Side-chain swaps in a nanobody designed against a gamma-glutamylcyclotransferase AIG2-like protein

The target is a gamma-glutamylcyclotransferase AIG2-like domain-containing protein from Gammaproteobacteria.

Target sequence: MKTYLFVYGTLRRSLSHHNRLTVAAEFISLATMQGKLYLPATYPGAIDSDDNDDRVAGEVYRIINESCLLESLDDYEACSPRYQTPHEYCRVQRPVQLLDGAMLTAWVYLYNWPVTNLPIVPSGDFLHCIQQ

Starting nanobody, numbered sequentially rather than by an antibody scheme: QVQLVESGGGLVQAGGSLRLSCAASRYTYFYYYTAWFRRAPGKEREFVAAILSSLDTTYYADSVKGRFTISRDHAKNTVSLQMNSLRPEDTAVYYCAIKAARYGDVEEEDFEYWGQGTRVTVSA

Here is the predicted structure of the unmutated complex.
């Protein structure tokens, strides 16, 4: 059974934390997830949205070693059991759309703290935001 | 830049209490940790307690749980450390520090801004 990961922030290619994926996951495609993107700090956080026009831009990877990679990423996202709840991020599965229009269900780390006082990224694309 | 000013240090007898205060200028990010660290003579600086902005989630080192309480006054933007049942081994310079809320635990190397410290001496 194939499992996938959608990343939209500091784990994306060319960013400082991408190396957490390099030996444990294979890049598949650019992709979008229905949601809104916010900036808690120098890193982004995405939430769900009921509006089909709201899109978060990211990348989909096929996971090679699921238990090893997800355990490591849960620690990186501070949502493993050693962190006090409520966690800043939660790992969930969501549909994502690939460049060719195909749909996959992927693991994603969604922001779990209130966003009402956080800046929004209107484009939904963290790379566009930081490349200005 | 964020400026942090600690106050409330002093000399106290074992079993006594002190209340430390940390006044901070406005921090850039909405979610951040404010923490207390301490350094005893001849020892490394160690974590004492932390509080998360807005949500007020608290963290304590095992050595101080049940004796120390960290709290925030949202109106004054100050963080306090109430230290009860003080022991001679609590003698140290206490530092206030701030970091953005990310990247794991409250490790010293992750804290971006530090105060100058306030001295606490607990006599036997």
């Amino acid at each position: 059974m194939k499992t996938y990961l959608f990343v939209y922030g500091t784990l994306r290619r060319s960013l400082s934390h991408h190396n957490r994926l390099t030996v444990a996951a294979e890049f598949i495609s650019l992709a979008t997830m229905q949601g809104k993107l916010y900036l808690p700090a120098t890193y982004p956080g995405a939430i769900d949205s009921d509006d089909n026009d709201d899109r978060v831009a990211g990348e989909v990877y096929r996971i090679i070693n699921e238990s090893c990679l997800l355990e490591s990423l849960d620690d990186y996202e501070a949502c493993s059991p050693r962190y006090q709840t409520p966690h800043e991020y939660c790992r969930v599965q969501r549909p994502v759309q690939l460049l060719d229009g195909a749909m996959l269900t992927a693991w994603v780390y969604l922001y779990n703290w209130p966003v009402t006082n956080l800046p929004i990224v209107p484009s939904g694309d963290f790379l566009h935001c930081i490349q200005q | 830049q964020v400026q942090l000013v600690e106050s409330g240090g002093g000399l106290v007898q074992a079993g006594g209490s002190l209340r430390l205060s940390c006044a901070a200028s406005r921090y850039t990010y909405f979610y951040y940790y404010t923490a207390w660290f301490r350094r005893a003579p001849g020892k490394e600086r160690e974590f004492v307690a932390a509080i998360l902005s807005s949500l007020d989630t608290t963290y304590y080192a095992d050595s101080v749980k049940g004796r120390f309480t960290i709290s925030r006054d949202h109106a004054k933007n100050t963080v306090s450390l109430q230290m009860n049942s003080l022991r001679p081994e609590d003698t140290a310079v206490y530092y206030c520090a701030i970091k953005a809320a990310r990247y794991g635990d409250v490790e010293e190397e992750d804290f971006e801004y530090w105060g100058q410290g306030t001295r606490v001496t607990v006599s036997a």

Every structure and effect on binding here is a computed prediction, not a measurement.

What does Phe30→Asn in the binder's CDR1 do?

Result: The predicted effect is strongly negative. Phe30 rests against the target's Asn117 and Leu118, whereas the asparagine variant cannot be placed reliably on the target. A small polar amide is probably a poor substitute for a ring beside leucine. The starting design stays.

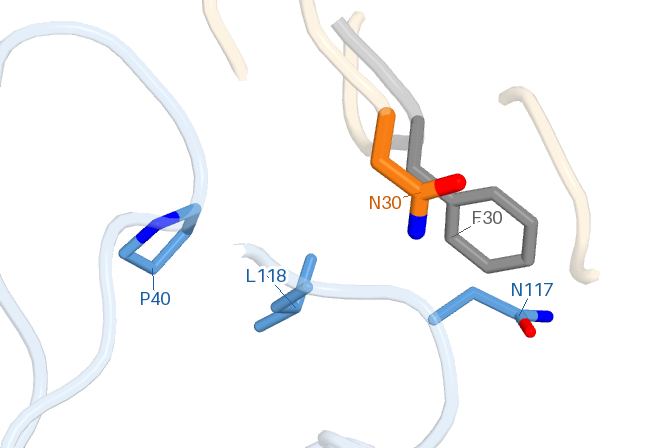
Phe30→Asn, with the old side chain in gray, the new one in orange and target residues Pro40, Asn117 and Leu118 in blue. Dashes in these pictures mark polar contacts in a single prediction; the text goes by what most predictions agree on, which may be fewer bonds.

How does the binder fare with Tyr29→Gly in CDR1 and Leu55→Lys in CDR2 together?

Result: The pair is predicted to weaken binding greatly and is dropped. Tyr29 lies against the target's Ala41 and Leu55 against its Trp113, but the variant has no dependable docking. Glycine removes a ring and lysine brings charge to a nonpolar contact, so either or both could be responsible.

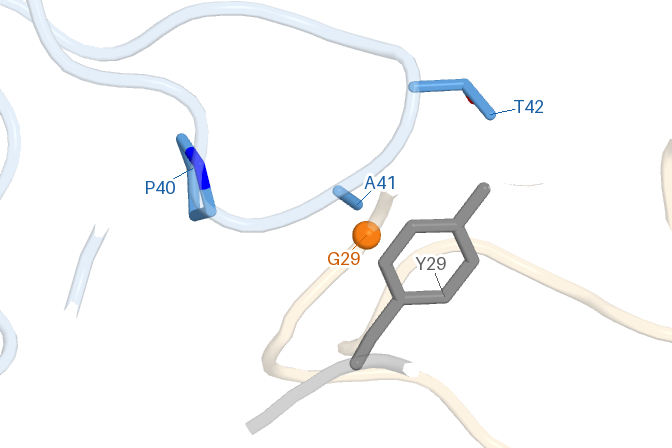
Tyr29→Gly, with target residues Pro40, Ala41 and Thr42.

What follows from Tyr31→Met in CDR1?

Result: This variant is expected to be a much weaker binder and is set aside. Tyr31 nestles against the target's Tyr111, Trp113 and Leu118 and hydrogen-bonds to the backbone of its Pro114. With methionine, the binding mode becomes uncertain, plausibly because it offers neither the flat ring nor the hydroxyl.

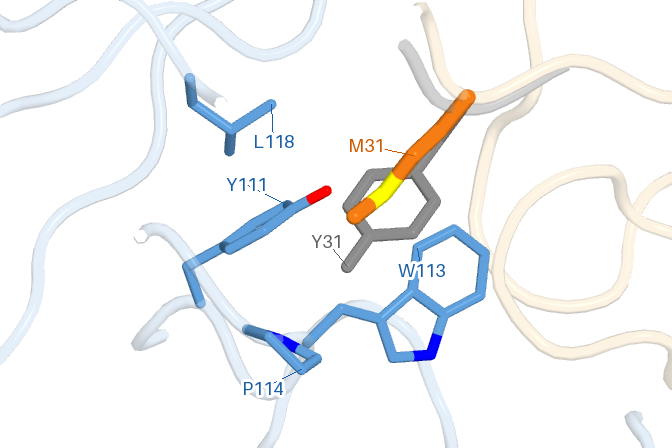
Tyr31→Met laid onto the earlier pose, with target residues Tyr111, Trp113, Pro114 and Leu118.

What is the effect of Asp105→Ala in CDR3?

Result: The swap is predicted to strengthen binding, and the variant becomes the best design so far. Asp105 forms a salt bridge with the target's Arg82, while alanine has no lasting target contact. That loss does not explain the gain, but it suggests the salt bridge is dispensable.

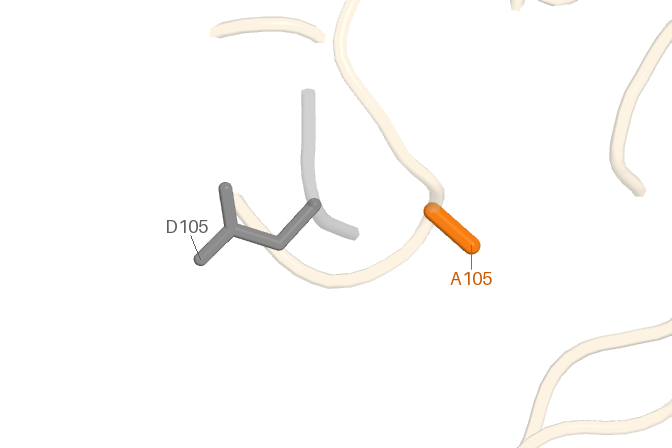
Asp105→Ala, with the old binder laid onto the new pose and no target residue near enough to draw.

With Ala105 in place, what does Gly104→Leu in CDR3 do?

Result: The predicted effect is about neutral, so glycine stays. Gly104 only grazes the target's Tyr83, and leucine finds no steady partner. The binder's Tyr103 also loses its hydrogen bond to the target's Tyr76, which suggests that this bond matters little.

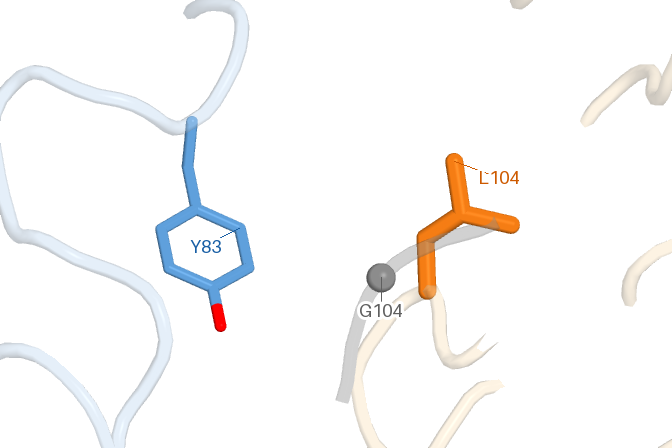
Gly104→Leu, with target residue Tyr83.

How does Leu52→Ser in CDR2 compare with the best design so far?

Result: It is far inferior by the score and is not kept. Leu52 presses against the target's Trp113, and with serine no trustworthy complex emerges. Serine is probably too short and polar to cover the tryptophan's indole ring.

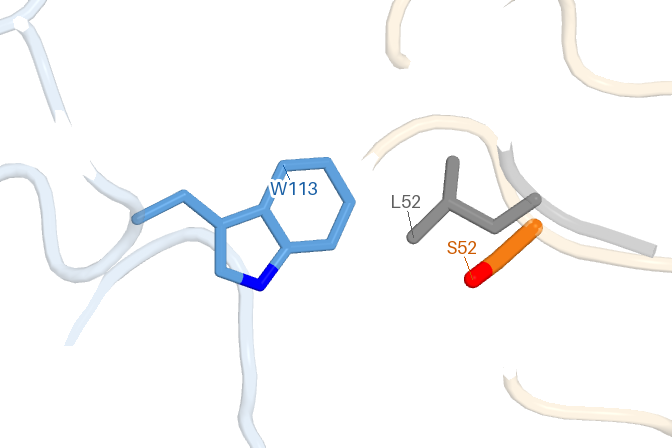
Leu52→Ser laid onto the earlier pose, with target residue Trp113.

What happens with Phe30→Ala in CDR1?

Result: The predicted effect is negative, and Phe30 remains. The ring's contact with the target's Asn117 and Leu118 gives way to a faint touch on its Pro40 and Leu118. Lost nonpolar surface is the likely cost. The earlier, larger drop with asparagine may reflect an added penalty for polarity.

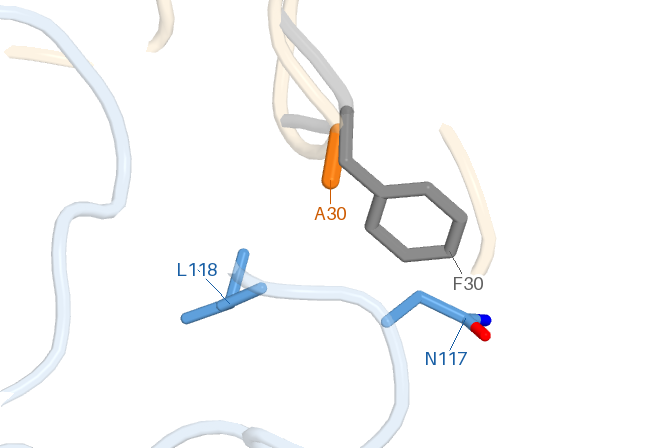
Phe30→Ala, with target residues Asn117 and Leu118.

What does Tyr31→Trp in CDR1 do?

Result: It is predicted to weaken binding sharply, so tyrosine is retained. Tyrosine's fit against the target's Tyr111, Trp113 and Leu118 is replaced by an uncertain arrangement. Aromatic character alone seems insufficient: tryptophan is bulkier and, like methionine, lacks a hydroxyl to offer the backbone of the target's Pro114.

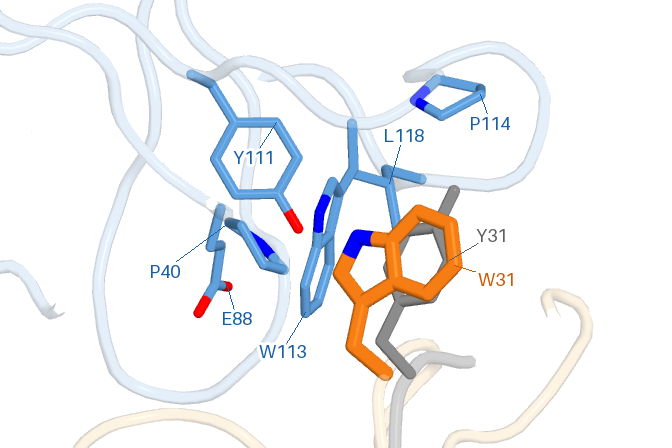
Tyr31→Trp laid onto the earlier pose, with target residues including Tyr111, Trp113, Pro114 and Leu118.

How does the design respond to Tyr59→Thr in CDR2?

Result: The variant is expected to be a stronger binder, and Thr59 joins Ala105 in the best design so far. Tyr59 leans on the target's Gln84, which threonine only brushes, while the binder's Leu55 gains contact with the target's Pro114. The smaller side chain may let CDR2 settle more favorably against that nonpolar patch.

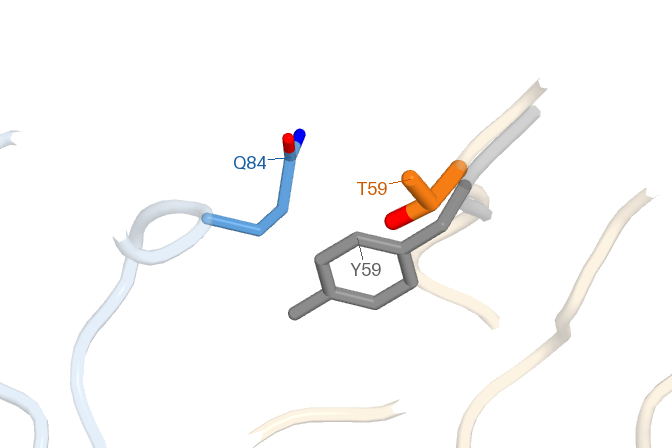
Tyr59→Thr, with target residue Gln84.

What comes of Tyr29→Phe in CDR1?

Result: The predicted effect is strongly negative, and the swap is discarded. Tyr29 contacts the target's Ala41, and although phenylalanine keeps the ring, the variant has no reliable placement. The hydroxyl, also absent from the glycine variant, may matter, but the contacts do not show why.

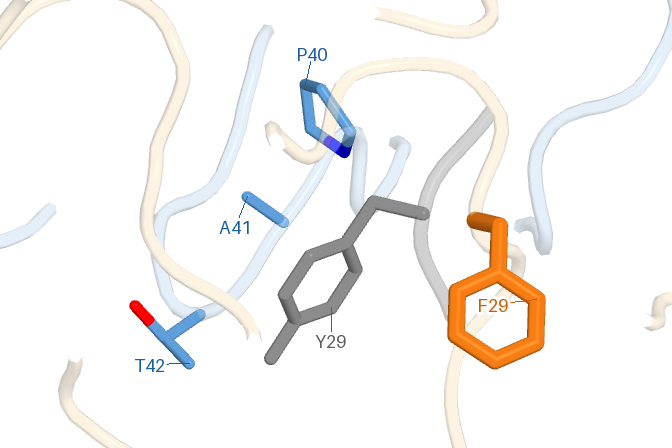
Tyr29→Phe, with target residues Pro40, Ala41 and Thr42.

What is the outcome of Leu52→Tyr in CDR2?

Result: A much weaker binder is expected, so leucine stays. Where leucine meets the target's Trp113, tyrosine yields no convincing complex. Taken with serine, this suggests a need for a nonpolar side chain of the right size, with tyrosine probably too large or rigid.

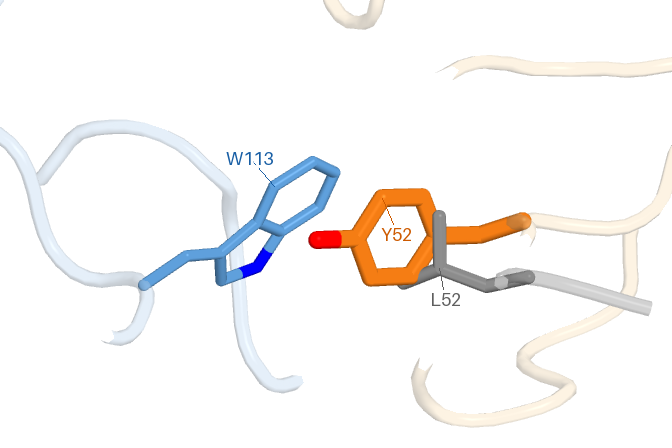
Leu52→Tyr, with target residue Trp113.

What do Tyr31→His and Tyr33→Trp, both in CDR1, do together?

Result: By the score, the variant is far inferior, and neither swap is kept. In the best design so far, Tyr31 contacts the target's Trp113 and Leu118 and bonds to its Pro114 backbone, while Tyr33 just skims Trp113. The variant's position on the target is unresolved. Histidine may be too short for that bond, or tryptophan may crowd the site, but their effects cannot be separated.

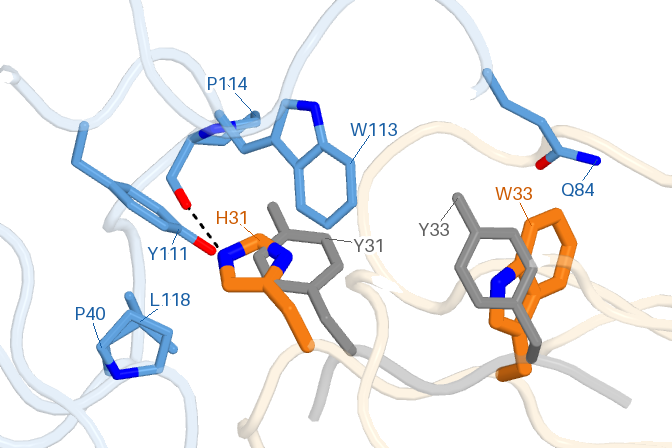
Tyr31→His and Tyr33→Trp, with target residues including Gln84, Trp113, Pro114 and Leu118.

How does Glu107→Thr in CDR3 fare?

Result: The swap is predicted to weaken binding, and Glu107 stays. Neither residue holds a steady contact with the target. Elsewhere, the backbone of the binder's Arg102 gains a hydrogen bond to the target's Tyr43, and the binder's Leu55 loses the target's Pro114. The cost is presumably indirect, perhaps a small shift in how the binder sits.

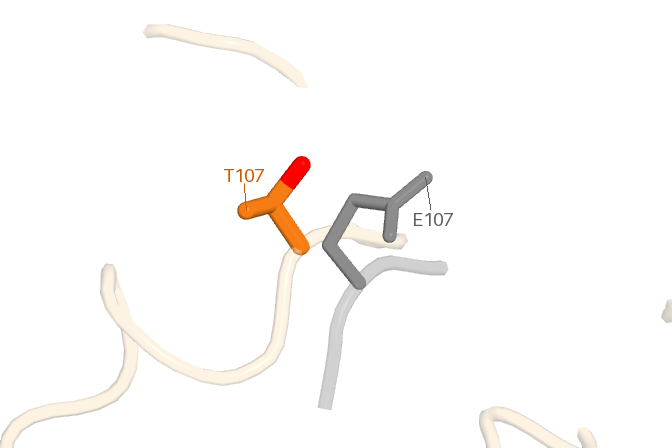
Glu107→Thr, with no target residue near enough to draw.

What happens when Ala100→Gly and Tyr103→Gly are combined in CDR3?

Result: The predicted effect is positive, and both swaps enter the best design so far. Position 100 has no persistent target contact before or after. Tyr103 lies against the target's Tyr76 and hydrogen-bonds to it, whereas Gly103 only brushes the target's Ala78 and Tyr83. These contacts do not explain the gain. Glycines may ease the loop's shape around the binder's Arg102, but neither swap can be credited alone.

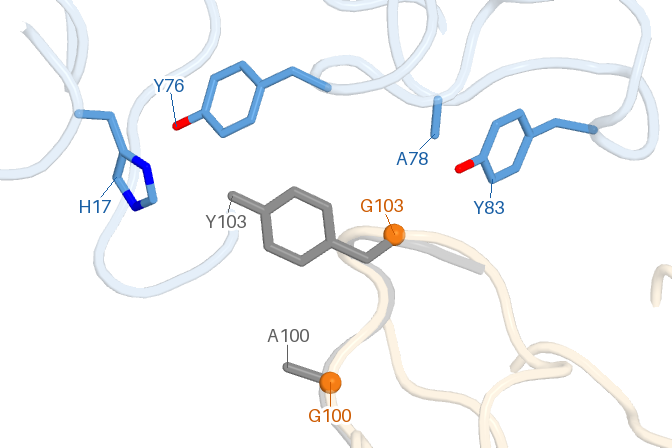
Ala100→Gly and Tyr103→Gly, with target residues His17, Tyr76, Ala78 and Tyr83.

What does Leu52→Thr in CDR2 do?

Result: It is predicted to weaken binding greatly and is not carried forward. Leu52 still sits against the target's Trp113, and threonine leaves the docking in doubt. It is shorter and more polar than leucine, which fits the inference from serine and tyrosine that both size and nonpolar character count here.

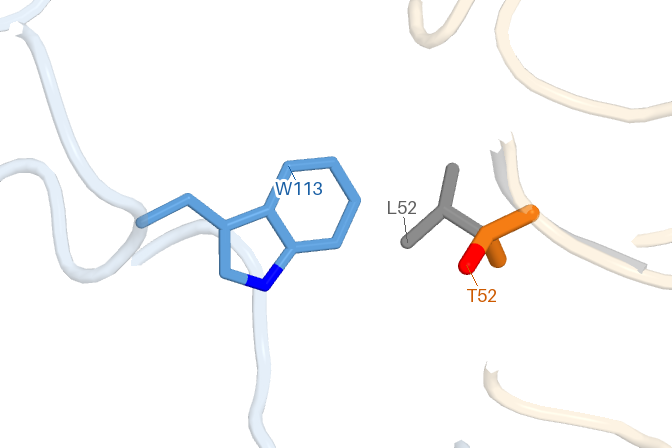
Leu52→Thr laid onto the earlier pose, with target residue Trp113.

The best design overall carries Tyr59→Thr, Ala100→Gly, Tyr103→Gly and Asp105→Ala. It is far superior to the start by the score, and its interface is predicted with confidence.

Final sequence: QVQLVESGGGLVQAGGSLRLSCAASRYTYFYYYTAWFRRAPGKEREFVAAILSSLDTTTYADSVKGRFTISRDHAKNTVSLQMNSLRPEDTAVYYCAIKGARGGAVEEEDFEYWGQGTRVTVSA

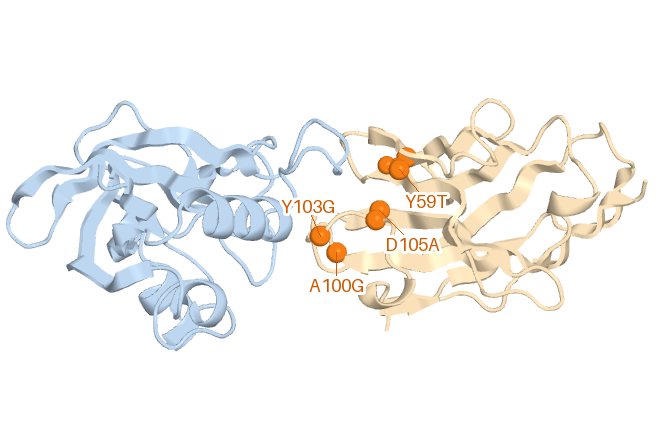
The whole final complex, with the target in pale blue, the binder in pale orange and side chains that differ from the start as orange spheres.

The predictions favor a binder that covers the target's Trp113, Pro114 and Leu118 with closely fitted aromatic and aliphatic side chains. In CDR1, that means Tyr31 against Trp113 and Leu118 with a hydrogen bond to the Pro114 backbone, Phe30 against the target's Asn117 and Leu118, and Tyr29, hydroxyl included, by its Ala41. In CDR2, it means Leu52 on Trp113, with Leu55 reaching both Trp113 and Pro114.

The modelled interface also has the binder's Thr57 on the target's Gln84 and the binder's Ala101 on Trp113. The binder's long, positively charged Arg102 lies against the target's Tyr43, hydrogen-bonds to its Tyr76 and forms a salt bridge with its Glu77. No variant tests these binder positions, so their value is inferred from contacts alone.

Around this core, the predictions favor smaller side chains: threonine at binder position 59, alanine at 105, and glycines at 100 and 103 taken together. They also prefer glutamate to threonine at 107, despite its lack of a steady contact. They argue against replacing the rings at 29 to 31, even with the similar aromatics tried, and against smaller polar or bulky aromatic substitutes for Leu52.